Designing a nanobody against an FMN reductase-like protein

The target was an NADPH-dependent FMN reductase-like domain-containing protein from Actinomycetes.

Target sequence: MSRIVVISGGLGSPSSTRVLSDDIVARLRDALALKGEDLDAQIVELRELAHPITDAMLTGFPTGDLARVVEDVAEADALVVVSPTFSASISELVKSFFDILEPGTVTGKPVLLAATGGTERHSLMIDFAMRPLFSYLGALPVRTGVFAATSDFGGAGAVSLEGRVAQAADELADAMVGAPRKAKDDDFVDFATLLRR

Starting nanobody, numbered sequentially along the chain: QLQLVESGGGLVQPGGSLRLSCEASGFTISKYNTYWYRQAPGKQRELVAFITSDGGIDYADSVKGRFTISRDNAKNTVYLQMNSLRPEDTAIYYCVTSQSERYYITLYWGKGTPVTVSS

Backbone model:
């Protein structure tokens, strides 16, 4: 059984970030089922944790429900991070959540990066804002990022992306199943094996 | 007990119509996003249409103009009206809700209802 945590950074209700999060989970469930794996998915709406996140930035550690979410992130086999685009960049709320994590929390963890925004002109936000952050944190972003523009679809945007979402989900499923769980005992992690998934 | 029950599938000729129903029990369907997915034999599931808790609606390009999603709050039911059906619409259709408990979100899937479009 594979466990994921989806970090959904939408501020509104309804949120195109939430719709994209839901679709990514649905796609990943299908991709893992083809590999004989069940999915245990947990979608976290960061807006419900905004105040605890701010408190943790000031106190130096998370408490309560936020601490439980941080533990879930640390124990997950993979992450999905879906951020709205604010000022051509990652949501401050999403950034703040990852800023409060202890070093090493997401090291080596496969991650699917996704974003929503008002126009396709912001599609590079994944490559210029999100990917550098998660690479810095030591995570392993899959090759395909998913950008959903909301300008054409009444604020939702996810439906026109089926091919890209499915491809990103396949890549994440490959990374989750292909990761060697006993690599420490074998003295080696085959870099080529990690890249072929 | 939380349940989603799809109904209304069946065999229909090309050009025909069907209305699928997704009836919720144990919760209020209008409080959550509801999605229709379909899976044709040998293919991955695809998102067909959705309606959000606030009434936002969208459709896959392949069904736009032919399918209509709606919600009847009094009956706690979401519908998918499928018109001008084509053989490529043949699939098992699934109703999915996205429910939340504070900061955790859970997807609940119905069992599916089969639709066959053939001469």
């Amino acid at each position: 059984m594979s466990r994921i945590v989806v970090i959904s950074g939408g501020l509104g209700s309804p949120s195109s970030t939430r719709v994209l999060s839901d679709d990514i989970v649905a796609r990943l469930r299908d991709a893992l089922a083809l590999k004989g794996e069940d999915l245990d998915a947990q979608i976290v709406e960061l807006r419900e944790l905004a105040h605890p996140i701010t408190d943790a930035m000031l106190t130096g550690f998370p408490t309560g429900d936020l601490a439980r979410v941080v533990e879930d992130v640390a124990e997950a086999d993979a992450l999905v991070v879906v951020s709205p685009t604010f000022s051509a960049s990652i949501s401050e709320l999403v950034k703040s959540f990852f800023d409060i994590l202890e070093p090493g929390t997401v090291t080596g963890k496969p991650v699917l990066l996704a974003a929503t925004g008002g126009t396709e002109r912001h599609s590079l936000m994944i490559d210029f804002a999100m990917r550098p952050l998660f690479s810095y944190l030591g995570a392993l972003p899959v090759r395909t990022g998913v950008f959903a523009a909301t300008s054409d679809f009444g604020g939702a945007g996810a439906v026109s992306l089926e091919g890209r979402v499915a491809q990103a989900a396949d890549e994440l499923a490959d990374a989750m199943v292909g990761a060697p769980r006993k690599a420490k005992d074998d003295d080696f992690v085959d870099f080529a094996t990690l890249l072929r998934r | 007990q939380l349940q989603l029950v799809e109904s209304g599938g069946g065999l229909v000729q090309p050009g025909g119509s069907l209305r699928l129903s997704c009836e919720a029990s144990g919760f209020t369907i209008s409080k959550y996003n509801t999605y229709w997915y379909r899976q044709a034999p040998g293919k991955q599931r695809e998102l067909v249409a959705f309606i959000t808790s606030d009434g936002g609606i969208d459709y896959a390009d392949s069904v736009k103009g032919r399918f209509t999603i709606s919600r009847d709050n009094a009956k706690n039911t979401v519908y998918l009206q499928m018109n001008s059906l084509r053989p490529e619409d043949t699939a098992i259709y699934y109703c999915v809700t996205s429910q939340s408990e504070r900061y955790y979100i859970t997807l609940y899937w119905g069992k599916g209802t089969p639709v066959t479009v053939s001469s």

All structures were computer models, and the effects on binding were predicted from them rather than measured.

1. Changing D to N at position 58 and S to R at position 100 was predicted to be harmful. N58 gained a hydrogen bond to the target's G154 backbone. R100 formed salt bridges with target E45 and E48 but also approached target R18 and R47, so repulsion may have outweighed the gains. The starting design remained the parent, the best design so far.

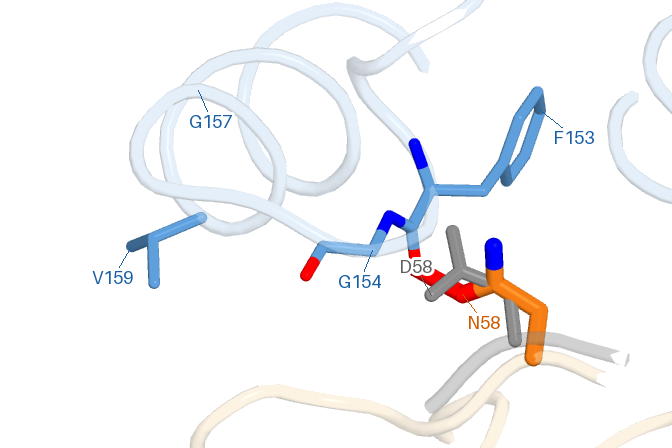
D to N at position 58, with the old side chain gray, the new one orange, and target F153, G154, G157 and V159 blue. Here and below, any dashes link polar atoms that lie close in one sampled model; the text goes by what most predictions agree on, which may be fewer bonds.

2. F to I at position 50 with I to Y at position 105 was predicted to be very damaging. In the parent, F50 lay against target V19 and V159, and I105 against target R18, I43 and E45. The variant could not be placed reliably, leaving the cause uncertain.

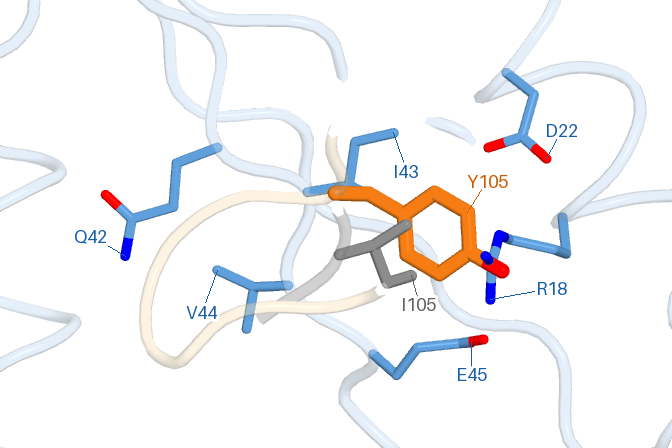
I to Y at position 105, overlaid on the parent's pose near target R18, I43 and E45.

3. Two CDR2 edits, G to I at position 56 and D to G at position 58, were predicted to be helpful. I56 reached target P14 and G157, where glycine had made no lasting contact, while position 58 stayed marginal. The added nonpolar packing may have offset some lost CDR3 contacts. This became the parent.

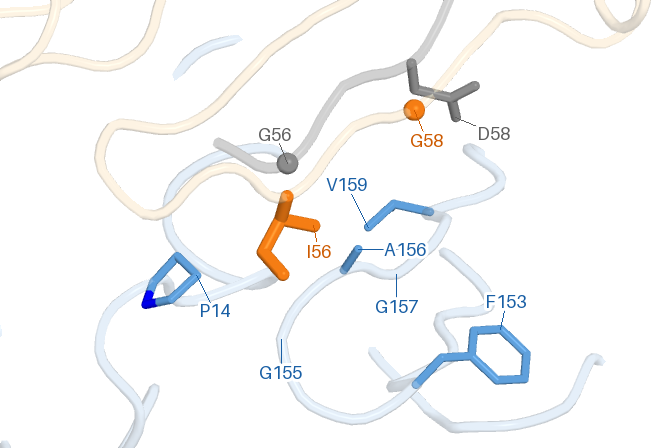
G to I at position 56 and D to G at position 58, near target P14, G157 and V159.

4. D to W at position 54 and Y to A at position 104 were together predicted to be very harmful. D54 had hydrogen-bonded to target S13 and touched P14, while Y104 had rested on target Q42. Without a dependable model of the complex, neither edit could be singled out.

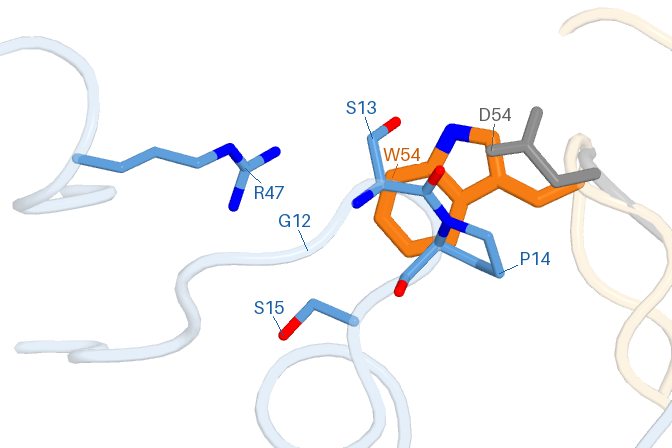
D to W at position 54, overlaid on the parent's pose near target S13 and P14.

5. This trial combined T to E at position 52, S to Y at position 98 and I to V at position 105, and was predicted to be severely damaging. T52 had touched target P14, and I105 target I43. The small S98 had hydrogen-bonded to target R18 and D22, where a ring might not fit, but no reliable pose emerged to check this.

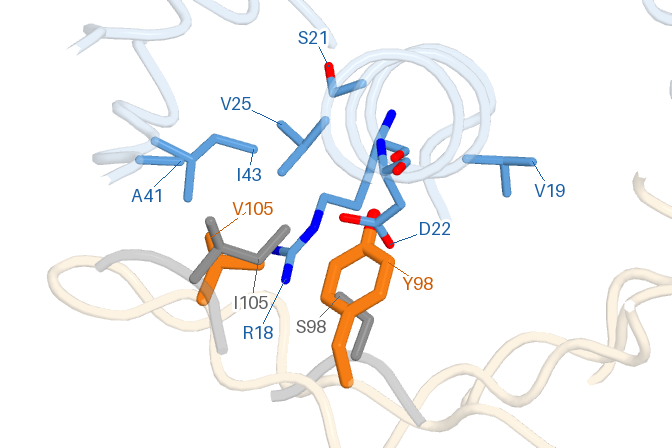
I to V at position 105 and S to Y at position 98, overlaid on the parent's pose near target R18, D22 and I43.

6. Y to L at position 35 plus I to L at position 56 was predicted to be very harmful. Leucine could not reproduce the hydrogen bond from Y35, in CDR1, to target D22. The packing of I56 on target P14 and G157 may also have suffered, though the variant's placement was uncertain.

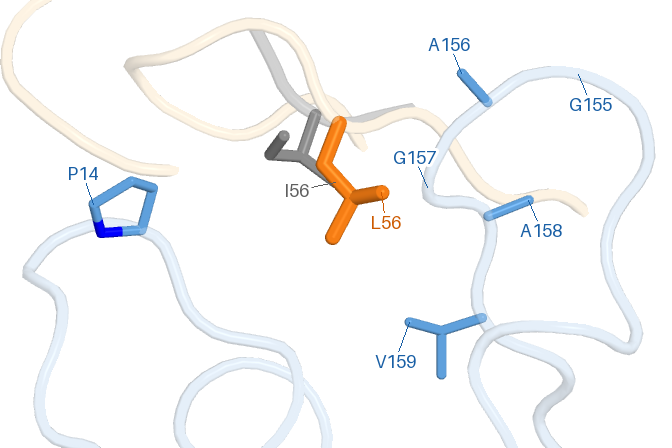
I to L at position 56, near target P14 and G157.

7. In CDR3, Q to V at position 99, Y to W at position 103 and Y to R at position 104 were predicted to be advantageous. Y103 had packed only against target D65, whereas the larger W103 also covered target Q42, V44, E48, L49 and V69. R104 added a hydrogen bond to target Q42, I105 regained its backbone bond to target I43, and V99 made no stable contact. Broader packing plausibly contributed, and all three edits passed into the parent.

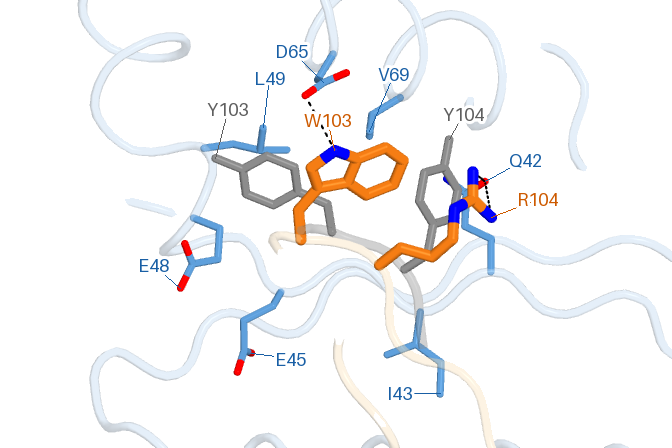
Y to W at position 103 and Y to R at position 104, near target Q42, L49 and D65, with the old binder overlaid on the new pose.

8. Y to V at position 35, G to M at position 58 and W to H at position 103 were predicted to be highly damaging. G58 had been idle, but the other edits removed the hydroxyl that bonded to target D22 and shrank the ring lying on target L49 and V69. Either loss could have mattered, as no trustworthy pose distinguished them.

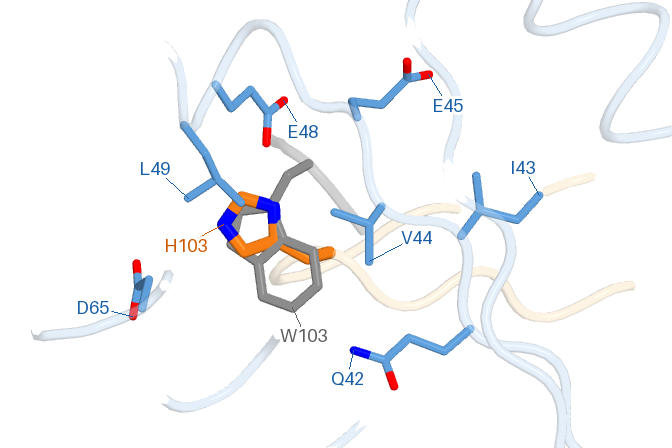
W to H at position 103, near target V44, L49 and D65.

9. Pairing I to D at position 56 with W to P at position 103 was predicted to be very harmful. Position 56 by now made little contact with either residue. Proline, lacking an aromatic ring and a backbone NH, packed only on target Q42. The pose shifted and backbone pairing with the target's strand rearranged, suggesting a lost anchor.

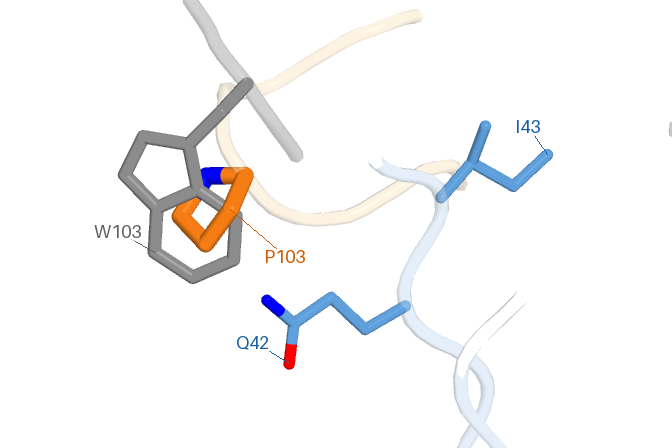
W to P at position 103, near target Q42 and I43, with the old binder overlaid on the new pose.

10. S to T at position 53 and W to Y at position 103 were predicted to be damaging. Position 53 stayed off the target. Tyrosine kept much of the packing but lost target Q42 and E48 and the hydrogen bond to target D65, making it the likelier cause.

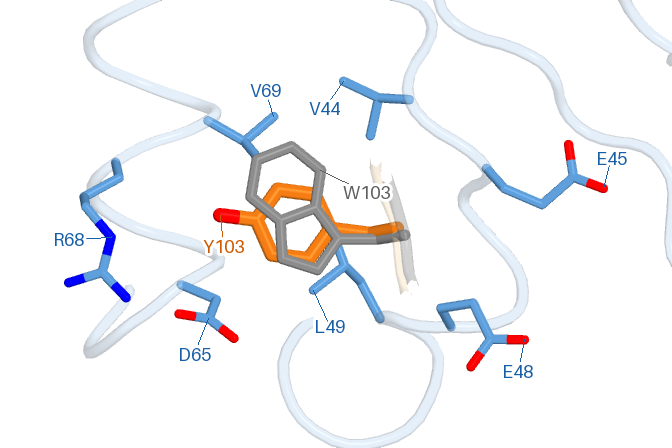
W to Y at position 103, near target V44, L49, D65 and V69.

11. Changing S to D at position 53 and R to I at position 102 was predicted to be harmful. Neither new residue engaged the target. The salt bridge from R102 to target D65 disappeared, and binder T52 and D54 moved from target P14 to S15, so either loop could have been responsible.

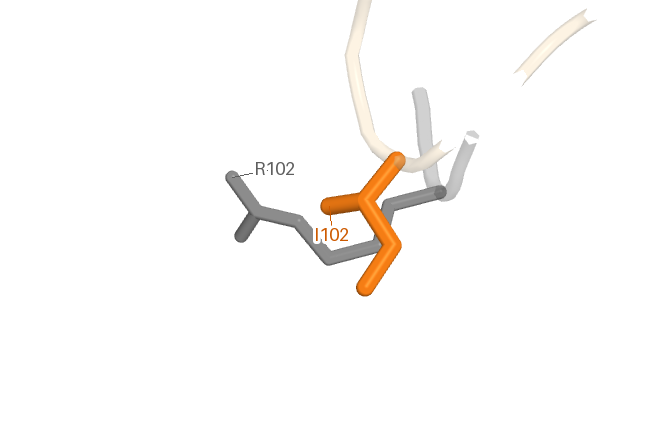
R to I at position 102, with the old binder overlaid on the new pose and no target residue near enough to draw.

12. R to G at position 102 with I to V at position 105 was predicted to be helpful. G102 gave up the salt bridge to target D65. V105 lost target E45 but retained packing on target R18 and I43 and the backbone bond to I43. These contacts did not explain the gain, though they suggested the salt bridge was dispensable. This became the parent.

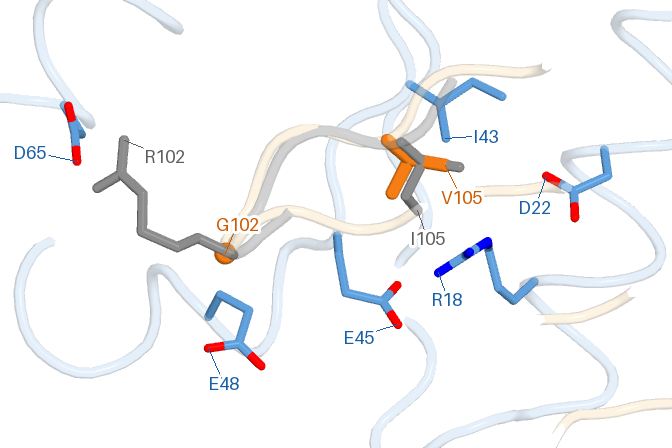
I to V at position 105 and R to G at position 102, near target R18, I43 and D65.

13. W to R at position 103 and R to L at position 104 were predicted to be very damaging. R103 formed a salt bridge with target D65 but lost target Q42 and L49, and its backbone bond moved from target E45 to I43. L104 lost the hydrogen bond to target Q42. Charge pairing apparently could not compensate.

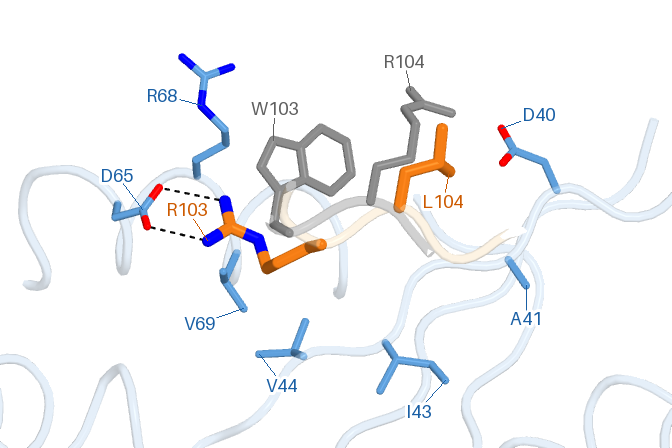
W to R at position 103 and R to L at position 104, near target I43, V44 and D65, with the old binder overlaid on the new pose.

14. Together, W to A at position 103, R to Q at position 104 and V to W at position 105 were predicted to be severely harmful. A103 kept its backbone bond but no longer reached target V44, D65 or V69, and Q104 lost the hydrogen bond to target Q42. W105 spread onto target V44 and E45, seemingly a poor substitute for bulk at position 103.

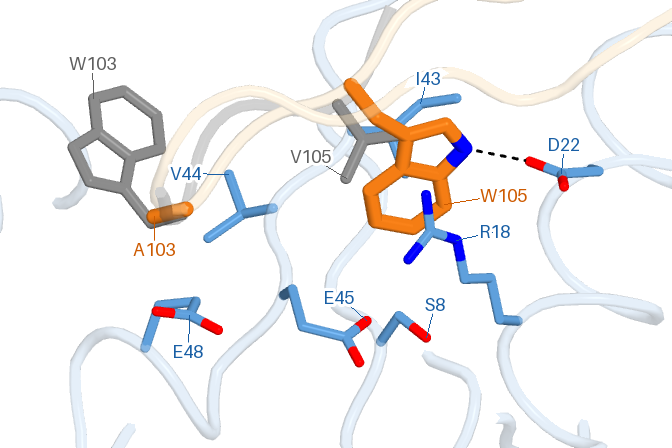
W to A at position 103 and V to W at position 105, near target R18, I43, V44 and E45.

15. S to L at position 53, R to I at position 104 and L to M at position 107 were predicted to be damaging. Position 53 remained peripheral, and M107 preserved packing on target D22, V25 and I43. The likelier cost lay at target Q42, which lost its hydrogen bond from position 104 and its packing with binder W103.

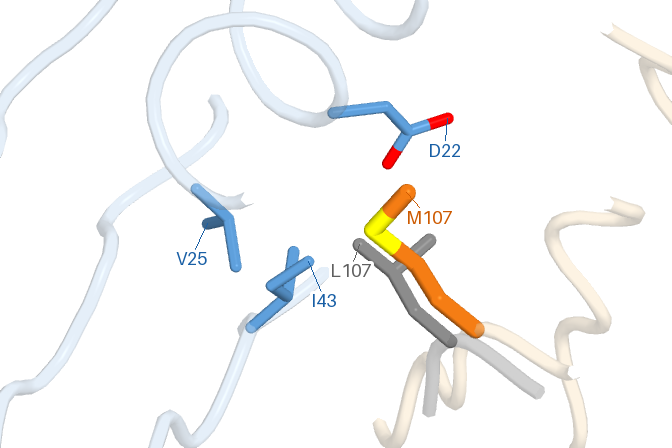
L to M at position 107, near target D22, V25 and I43.

16. D to E at position 54 plus W to E at position 103 was predicted to be very harmful. E54 still touched target P14. E103 paired with target R68 but sat near target D72 and abandoned target V44, L49 and V69. An acid probably suited this nonpolar patch and its acidic rim poorly.

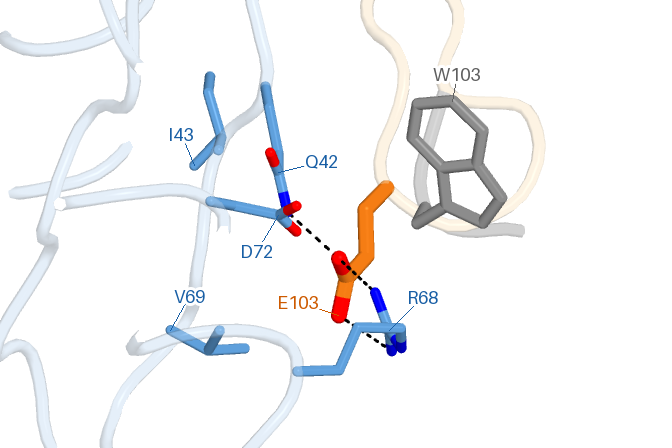
W to E at position 103, near target Q42, R68 and D72, with the old binder overlaid on the new pose.

17. F to I at position 50 and T to D at position 52 were predicted to be tolerated, with little net change. I50 lost target F153 and only grazed target V19, while D52 stayed on target P14. This hinted that Y105 had been the main problem in trial 2, although the parents differed. Neither edit was kept.

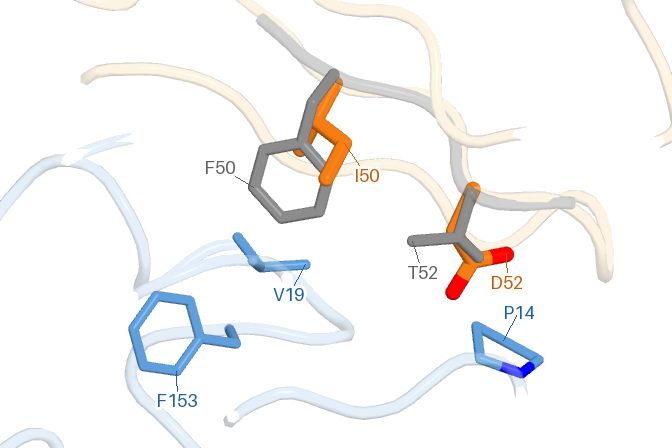
F to I at position 50 and T to D at position 52, near target P14, V19 and F153.

18. W to F at position 103 with L to E at position 107 was predicted to be highly damaging. F103 retained some packing but lost the hydrogen bonds to target E45 and D65. E107 gained a salt bridge to target R29, yet lost target I43 and brought negative charge beside target D22. Both edits may have contributed.

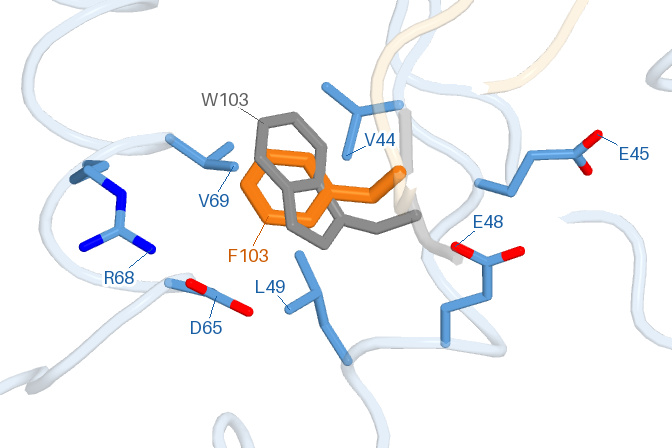
W to F at position 103, near target E45, L49, D65 and V69.

The best design came from trial 12 and was predicted to bind far better than the start. It carried I56, G58, V99, G102, W103, R104 and V105.

Final sequence: QLQLVESGGGLVQPGGSLRLSCEASGFTISKYNTYWYRQAPGKQRELVAFITSDGIIGYADSVKGRFTISRDNAKNTVYLQMNSLRPEDTAIYYCVTSVSEGWRVTLYWGKGTPVTVSS

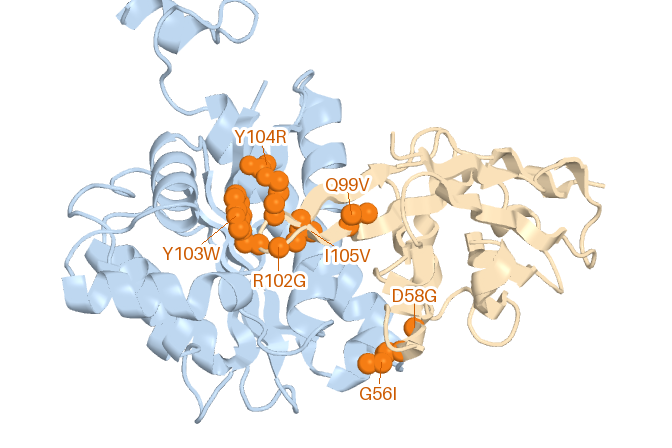
The final complex, with the target pale blue, the binder pale orange and side chains that differ from the start as orange spheres.

The predictions favored a CDR3 that paired with the target's strand through backbone bonds from positions 103 and 105 to target E45 and I43. Tryptophan fared best at 103, combining broad packing on target V44, L49 and V69 with a hydrogen bond to target D65. Beside it, the favored residues were a hydrogen-bond donor at 104 for target Q42, a compact aliphatic side chain at 105, and a nonpolar one at 107 for target V25 and I43.

On the target's nearby helix, binder Y35 and the small, polar S98 bonded to target D22, supported by framework residues Y37, R45 and W109, which were never varied. Binder positions 50 and 52 appeared more forgiving. The predictions argued against replacing W103 or Y35, placing aromatic bulk at 98 or 105, or putting an acid at 107, although each of these was tried only alongside other edits. New salt bridges repeatedly failed to make up for lost packing.